# Side-chain replacements in a minibinder for an actinomycete heme-binding protein

The target was a heme-binding protein from Actinomycetes, or possibly one domain of it. Its site combined charged side chains on helices, exposed loop backbone and several hydrophobic residues.

Target sequence: MAKLPLKPRLIAPVVEEVMAVARRSAALHGESFTIAIVDETTTPRALFRMDSADILTVDLALGKARLVASNGMPSRLWRKIAADDPYLGLTVPTALDRVLQGAVLFGGGYPFKVDGTIVGGIGVSGGNETEDDEVARAGLAAIPEADQFTKDDAAPLKASDGN

Starting minibinder (93 residues): MTRLERVKAKYDKAADAFDGQEASLKDMDIILRYIYNFSVYQMKARRILRESQDEEEKEQARELLEKLEDILDRVYDLAIKVNPEWEGFFPRR

Computed backbone of the complex, before any changes:
């Protein structure tokens, strides 16, 4: 007799904790941010817009969150893909428009990935890319069992490969 | 420090870094990061210009927006030089 495996699920108390940690990080930057959290279906679970965050930051934060929840990669990595091939990096997410709904390919997004399973994502916009990234990573750290990622602003160029 | 002063300080730091790299920068990933950051500063300066009731602040925001338009054109030109497939993906005046 077969049993369906259990998988982790992004529940409301965890969403609240991620948001609280991300907001505390955001307060340290002297900027106004929008923070978006989505589940594994890329459906919004929470959105927080600081008073002075531009309305455009809402769509940017959601786009980053949806992109990372759809593929399990930080949004900054998708920027690297687009750097090599703008057709692949920009048009494939928009061609899946119904699922991704305006994917955003810049830093500030991190997936919530637990034992190879994507359970959601966070996206942040309102600062420069480094500030967005720091706030999003702080929120991710509220889920210690999720995969963590290194800071991306300390790597101005990829490690040399002898090119 | 006012909100405009903060935006200008971030612009100045990024612009100085870009000025120092422009002639030698070949990493398209870094170029796209510049485009994003300058676009954010442009967005913030436009909001300040729209909402401010201080004529001196508005004039400073206009000056910053002119600098942002000029540097974004340079970054777009560099992006296309490094990877011509980016032609047509950037807003130009």
């Amino acid at each position: 007799m077969a049993k369906l495996p259990l998988k982790p699920r992004l529940i409301a108390p965890v969403v609240e904790e991620v948001m609280a940690v991300a907001r505390r990080s955001a307060a340290l930057h002297g900027e106004s941010f929008t923070i978006a959290i989505v589940d594994e279906t890329t459906t919004p679970r929470a959105l927080f817009r600081m008073d002075s965050a531009d309305i455009l930051t809402v769509d940017l934060a959601l786009g980053k969150a949806r992109l990372v929840a759809s593929n399990g990669m930080p949004s900054r990595l998708w920027r690297k893909i687009a750097a090599d091939d703008p057709y692949l990096g920009l048009t494939v997410p928009t061609a899946l428009d119904r699922v991704l709904q305006g994917a955003v390919l810049f830093g500030g997004g991190y997936p919530f990935k637990v034992d190879g399973t994507i359970v959601g994502g966070i996206g942040v916009s309102g600062g420069n890319e480094t500030e967005d990234d720091e706030v999003a990573r702080a929120g991710l750290a509220a889920i210690p069992e999720a995969d963590q990622f290194t800071k991306d602003d300390a790597a101005p160029l990829k490690a040399s490969d002898g090119n | 420090m006012t909100r405009l002063e903060r935006v200008k300080a971030k612009y100045d730091k990024a612009a100085d870094a870009f000025d120092g790299q422009e002639a030698s920068l070949k990493d398209m990933d870094i170029i796209l990061r510049y485009i994003y950051n300058f676009s954010v500063y442009q967005m913030k300066a436009r909001r300040i210009l729209r909402e401010s009731q201080d004529e001196e602040e508005k004039e400073q925001a206009r000056e910053l927006l002119e600098k942002l338009e000029d540097i974004l054109d340079r970054v777009y030109d560099l992006a296309i030089k490094v990877n011509p497939e980016w032609e047509g993906f950037f807003p130009r005046r």

All structures and effects reported here came from modelling and, however plausible, have not been verified by experiment. Each candidate was built from, and compared with, the best design up to that point, called the parent. Replacements always refer to the binder.

## Helix 2 and its supporting contacts

The first candidate combined R33Q and N37S in helix 2. R33 had only grazed target R79 and E129, while N37 lay against target N128 and hydrogen-bonded to the E129 backbone. Predicted affinity decreased sharply, and no reliable binding geometry emerged. Serine may have been too short to reach that backbone, although R33Q could also have contributed.

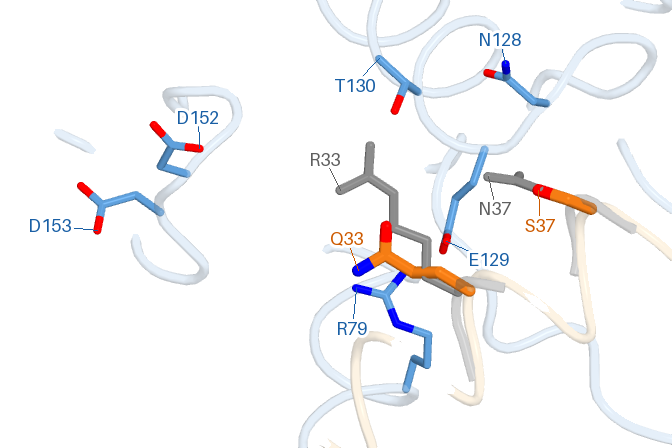
R33Q and N37S near target R79, N128 and E129, with old side chains in gray, new ones in orange and target residues in blue. Only one of the repeated predictions is pictured each time, with dashes for its possible hydrogen bonds; the text counts only contacts that most of the models share.

F38L altered a helix 2 residue that had no lasting contact with the target. Predicted affinity was essentially unchanged. Leucine stayed clear of the target too, and a smaller hydrophobic side chain apparently served as well as the ring.

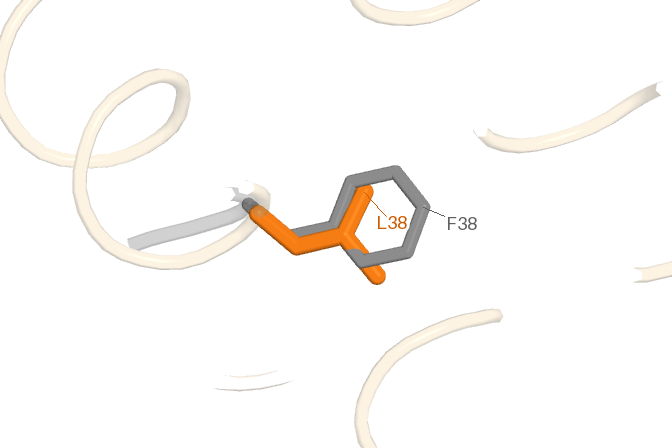
F38L, with no target residue close enough to draw.

D29N in helix 2 was paired with E85Q in the C-terminal loop. D29 had formed a salt bridge with target R79 and rested on K80; E85 touched target P86 and lay near the like-charged D85. Predicted affinity held steady. N29 hydrogen-bonded to R79 and still met K80, and Q85 kept the P86 contact, while binder W86 left target L90. Either both amides were adequate substitutes, or relief of repulsion offset the lost salt bridge.

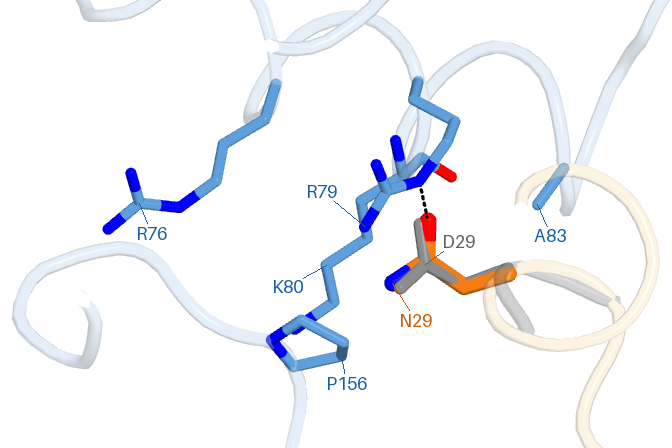
D29N beside target R76, R79 and K80.

N37W and F89M came next. N37 had engaged target N128 and E129, and F89, in the C-terminal loop, lay against target P86 and L90. A large decrease in predicted affinity followed, and the binder could not be placed with confidence. Tryptophan may have crowded a snug polar position, or methionine may have covered the hydrophobic surface less well.

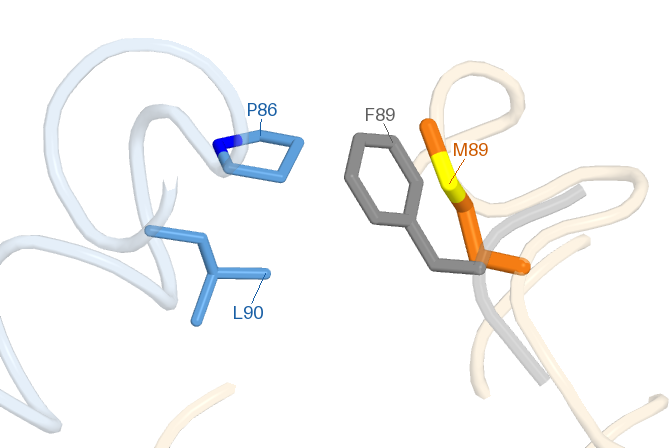
F89M overlaid on the parent's pose, near target P86 and L90.

Another candidate carried K10Y, Y36W and N83Y. K10 in helix 1 had formed salt bridges with target E31 and E131, and the loop residue N83 bonded to the target A83 backbone. Y36 in helix 2 hydrogen-bonded to target K64 and D132 while packing against F106 and E129. Predicted affinity decreased steeply, leaving the binding mode unresolved. Loss of the lysine charge, loss of the Y36 hydroxyl and added bulk were all plausible causes.

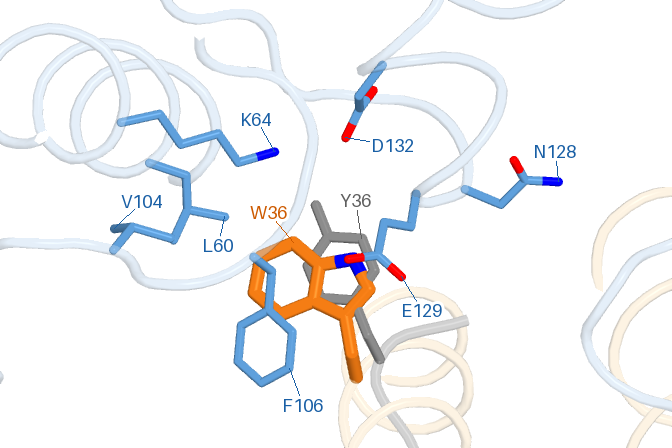
Y36W among target K64, F106, E129 and D132.

## Charged residues along the interface

R50G removed a helix 2 side chain that had formed a salt bridge with target D54. Predicted affinity hardly moved. Glycine made no stable contact, and binder K10 stopped packing against target E31. The D54 salt bridge thus seemed dispensable, as solvent-exposed ion pairs often are.

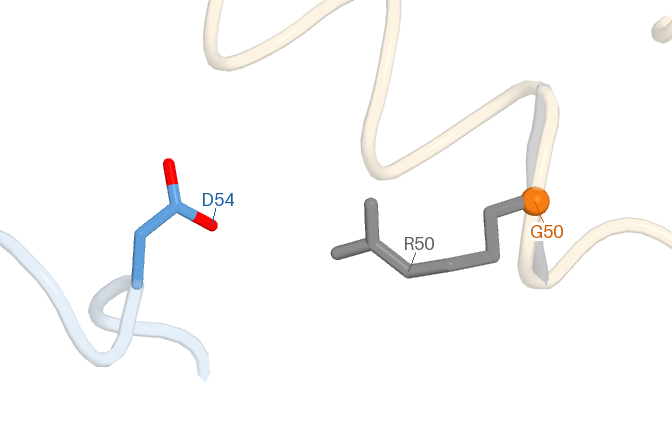
R50G near target D54.

D29S was combined with V40K. D29 had met target R79 and K80, whereas V40 in helix 2 only brushed the target loop at G126, G127 and N128. Predicted affinity decreased greatly, with no dependable model of the complex. Serine may have been a poor partner for R79, or a long, charged lysine may have found no room against the loop.

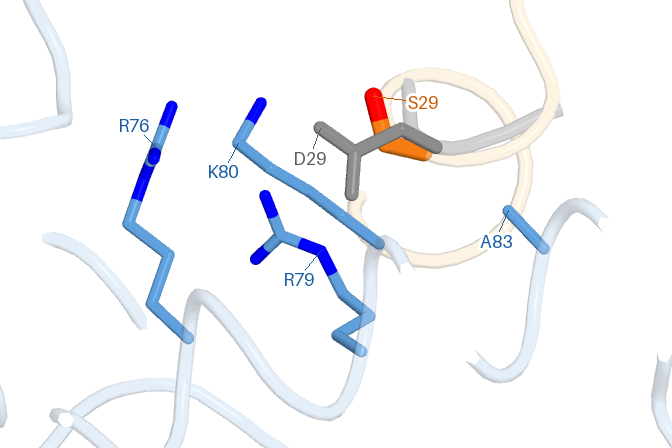
D29S overlaid on the parent's pose, near target R76, R79 and K80.

D29P and Y41F changed the same aspartate together with a helix 2 tyrosine that lay on target N128 and hydrogen-bonded to it. The decrease in predicted affinity was large, and the binder's placement became uncertain. Neither new side chain could form hydrogen bonds, and proline may also have distorted the helix.

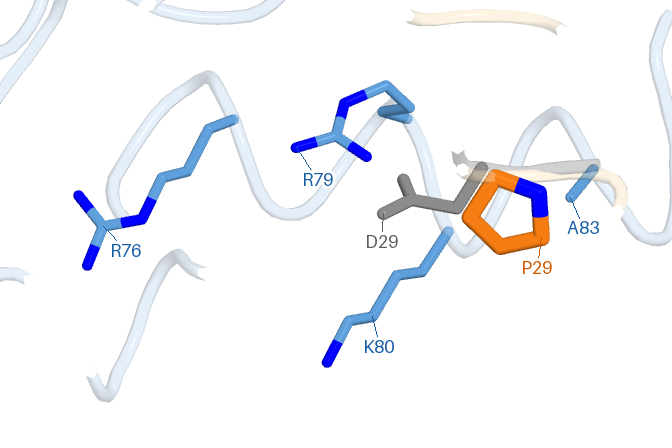
D29P near target R76, R79 and K80.

R50H and E85Y replaced the binder's partner for target D54 and the glutamate beside target D85 and P86. Predicted affinity remained about level. H50 made no persistent contact, and Y85 still rested on P86. Together with the earlier variants, this suggested that both positions were permissive.

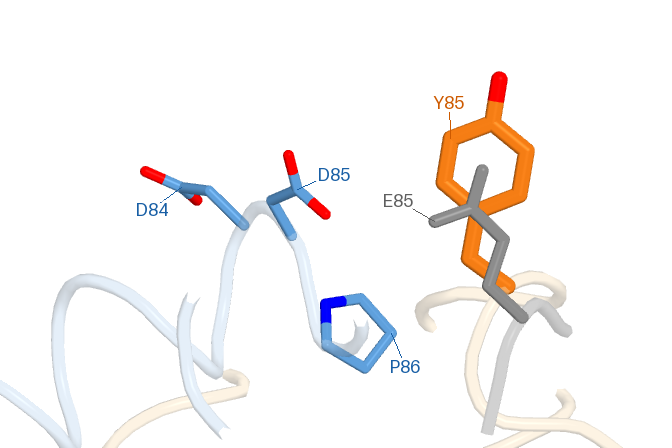
E85Y near target D84, D85 and P86.

D29Q was tested with K44R. D29 had paired with target R79, while K44 in helix 2 formed a salt bridge with target E31 and a hydrogen bond to the G126 backbone. Predicted affinity decreased, and no trustworthy pose was obtained. Arginine preserved the charge, so its larger head group may have fitted poorly; alternatively, glutamine was too long at position 29.

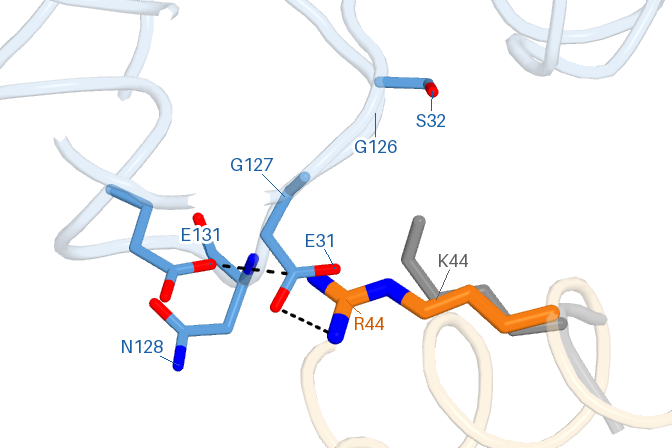
K44R near target E31, G126 and E131.

## The central stretch of helix 2

One candidate brought together L32N, R33T and N37D. L32 had packed against target R79 and A83, R33 lay at the margin of R79 and E129, and N37 engaged N128 and the E129 backbone. Predicted affinity increased, and this candidate became the parent.

T33 now hydrogen-bonded to target R79 and E129, N32 retained contact with R79, and D37 kept the asparagine's contacts. Binder D29 added a salt bridge to target R76 and a backbone hydrogen bond to R79, and binder Y36 reached target N128. Binder R6 lost its bond to target G30, binder W86 left target A82, and binder E85 moved away from target D85. Shorter, uncharged side chains at 32 and 33 probably let the helix settle against the target's arginines, although no replacement could be credited alone.

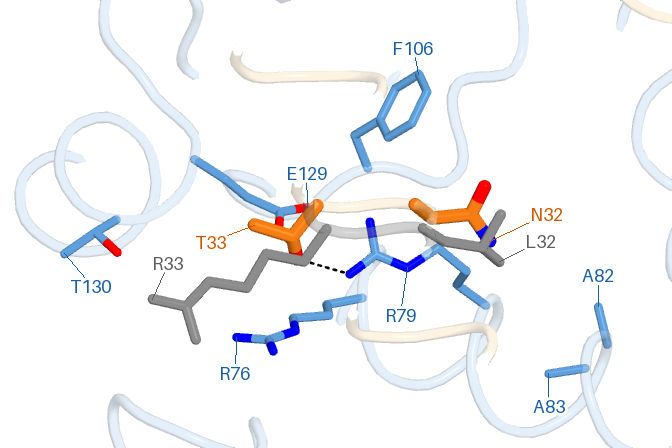
R33T and L32N near target R76, R79, A83 and E129.

D29A, M43T and F89M were then introduced. D29 had bridged target R76 and R79, M43 in helix 2 packed against target D54 and L56, and F89 only skimmed target L90. Predicted affinity decreased heavily, and the complex no longer had a well-defined arrangement. Alanine could not pair with the arginines and threonine offered less nonpolar reach, but a cost from F89M could not be excluded.

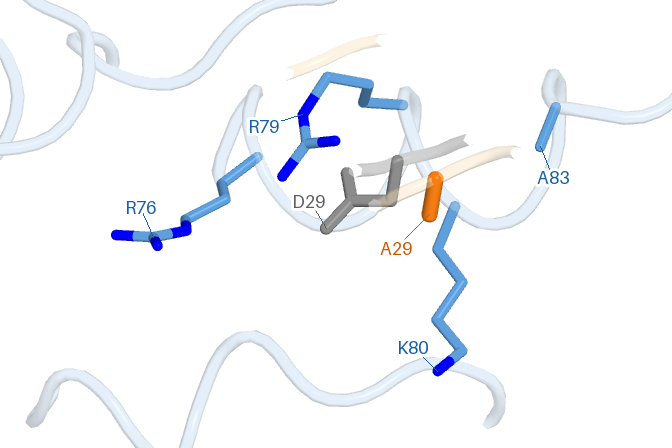
D29A near target R76, R79 and K80.

Q42R changed a helix 2 residue without a stable target contact. The result was an increase in predicted affinity, and the replacement was carried forward. R42 formed no steady contact either, but the pose shifted: binder R6 regained its bond to the target G30 backbone, and binder E85 left target P86. Longer-range attraction to target D97 was conceivable, though direct contacts did not explain the gain.

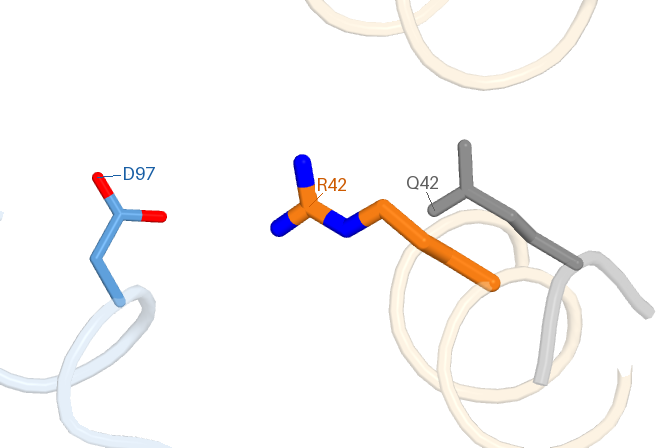
Q42R with target D97.

## Helix 1 and other outlying positions

V7A in helix 1 and A23K in the following loop both altered residues that did not engage the target. Predicted affinity showed no real change. The new side chains also stayed clear. Binder V40 came to rest on target G127, and binder F90 on target L60 and F106, without evident benefit.

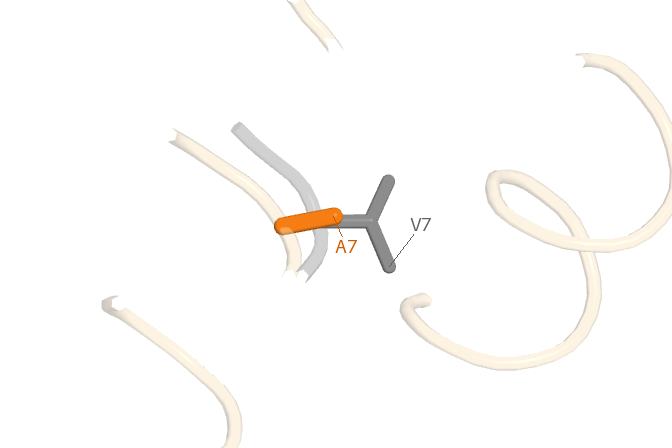
V7A, with no target residue within drawing range.

D12A in helix 1 and D73E in helix 3 likewise involved residues with no sustained target contact. Here predicted affinity decreased. Neither new residue engaged the target, yet the pose shifted, bringing binder M28, N83 and E85 against target A83, D84 and P86, respectively. These added contacts did not account for the loss, which may have arisen within the binder's fold.

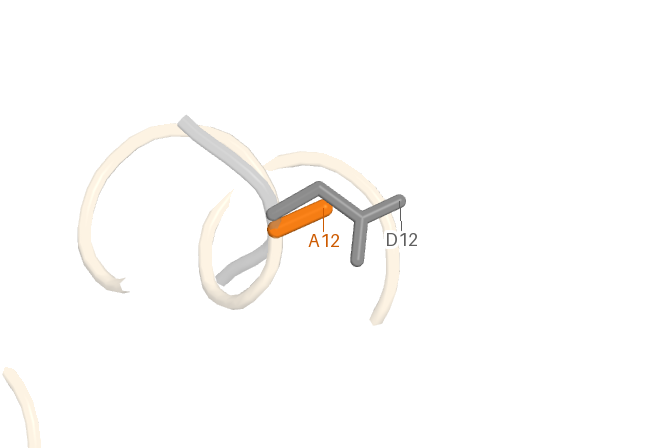
D12A, with no target residue near enough to show.

K8Q neutralized a helix 1 lysine that lay outside the interface. Predicted affinity was comparable to the parent's. Q8 remained out of contact, while binder F90 touched target L60; the charge appeared unimportant.

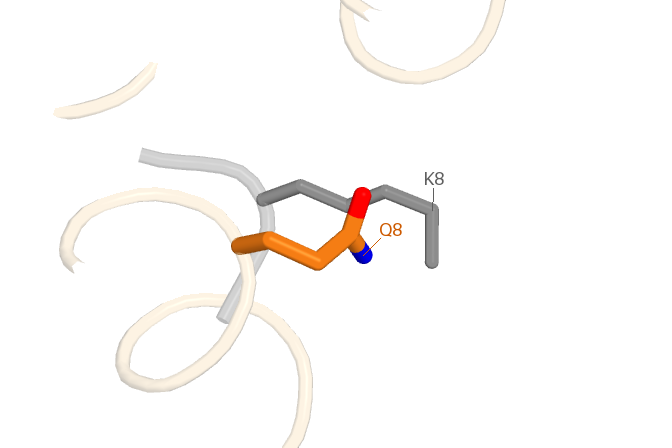
K8Q, with no target residue in range.

D19N removed a negative charge from helix 1, again at a position with no steady target partner. It made no appreciable difference to predicted affinity. Asparagine acquired no partner, and its similar shape probably left the helix undisturbed.

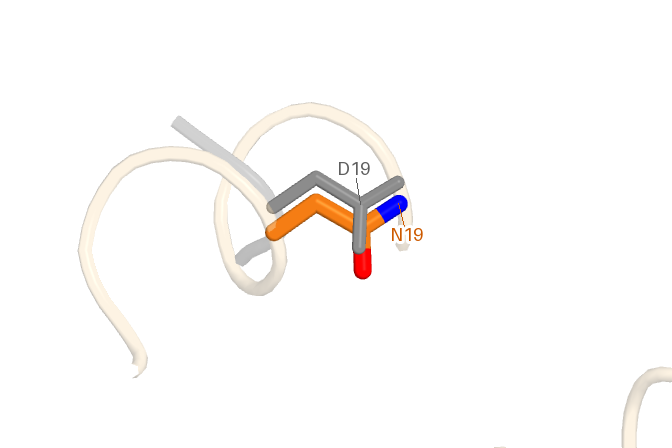
D19N, with no target residue close enough to appear.

R3E in helix 1 was paired with G88P in the C-terminal loop; neither original residue held a contact with the target. Predicted affinity increased, and both replacements were kept. The new residues stayed off the target, but binder F90 packed against target L60 and F106. Proline may have stiffened the loop, and glutamate may have stabilized the helix's N-terminus. The F90 contacts had appeared before without a gain, so they were at most a partial explanation.

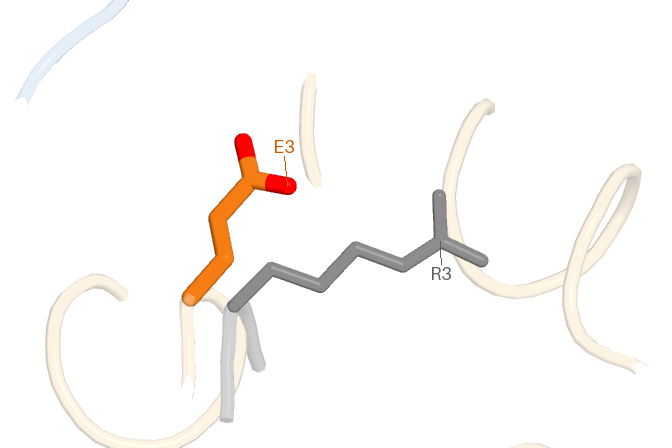
R3E, with no target residue near enough to draw.

## The interface as a whole

That candidate was the best overall, carrying R3E, L32N, R33T, N37D, Q42R and G88P. Its interface was modelled with confidence, and its predicted affinity was far above that of the starting design.

Final sequence: MTELERVKAKYDKAADAFDGQEASLKDMDIINTYIYDFSVYRMKARRILRESQDEEEKEQARELLEKLEDILDRVYDLAIKVNPEWEPFFPRR

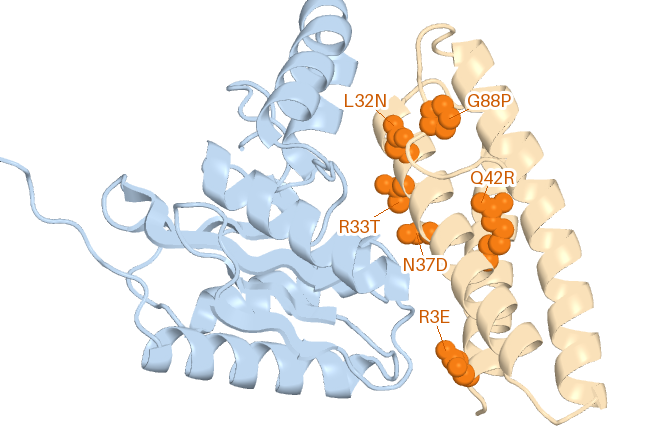
The final complex, with the target in pale blue, the binder in pale orange and side chains that differ from the start as orange spheres.

The predictions favored a largely polar helix 2 as the main contact surface. Binder D29 faced target R76 and R79, supported by the short polar N32 and T33. Binder Y36 offered its hydroxyl to target K64, S125 and D132 and its ring to F106, while binder D37 and Y41 held the target's N128–E129 loop. Binder K10 and K44 complemented the acidic patch around target E31, and binder R6 and R47 bonded to the target backbone at G30 and S52. Nonpolar packing came from binder M43 on target L56 and from binder F89 and F90 around target L60 and F106, following the proline at 88.

Binder positions 38, 50 and 85 tolerated the replacements tried, and arginine was preferred to glutamine at 42. The predictions argued against residues other than aspartate or asparagine at 29 and 37, added bulk at 36, 40 or 44, and loss of the K10 charge, the Y41 hydroxyl, the reach of M43 or the F89 ring. Each of these cautions came from combined replacements, so they favor keeping this set of side chains without showing that every one is essential.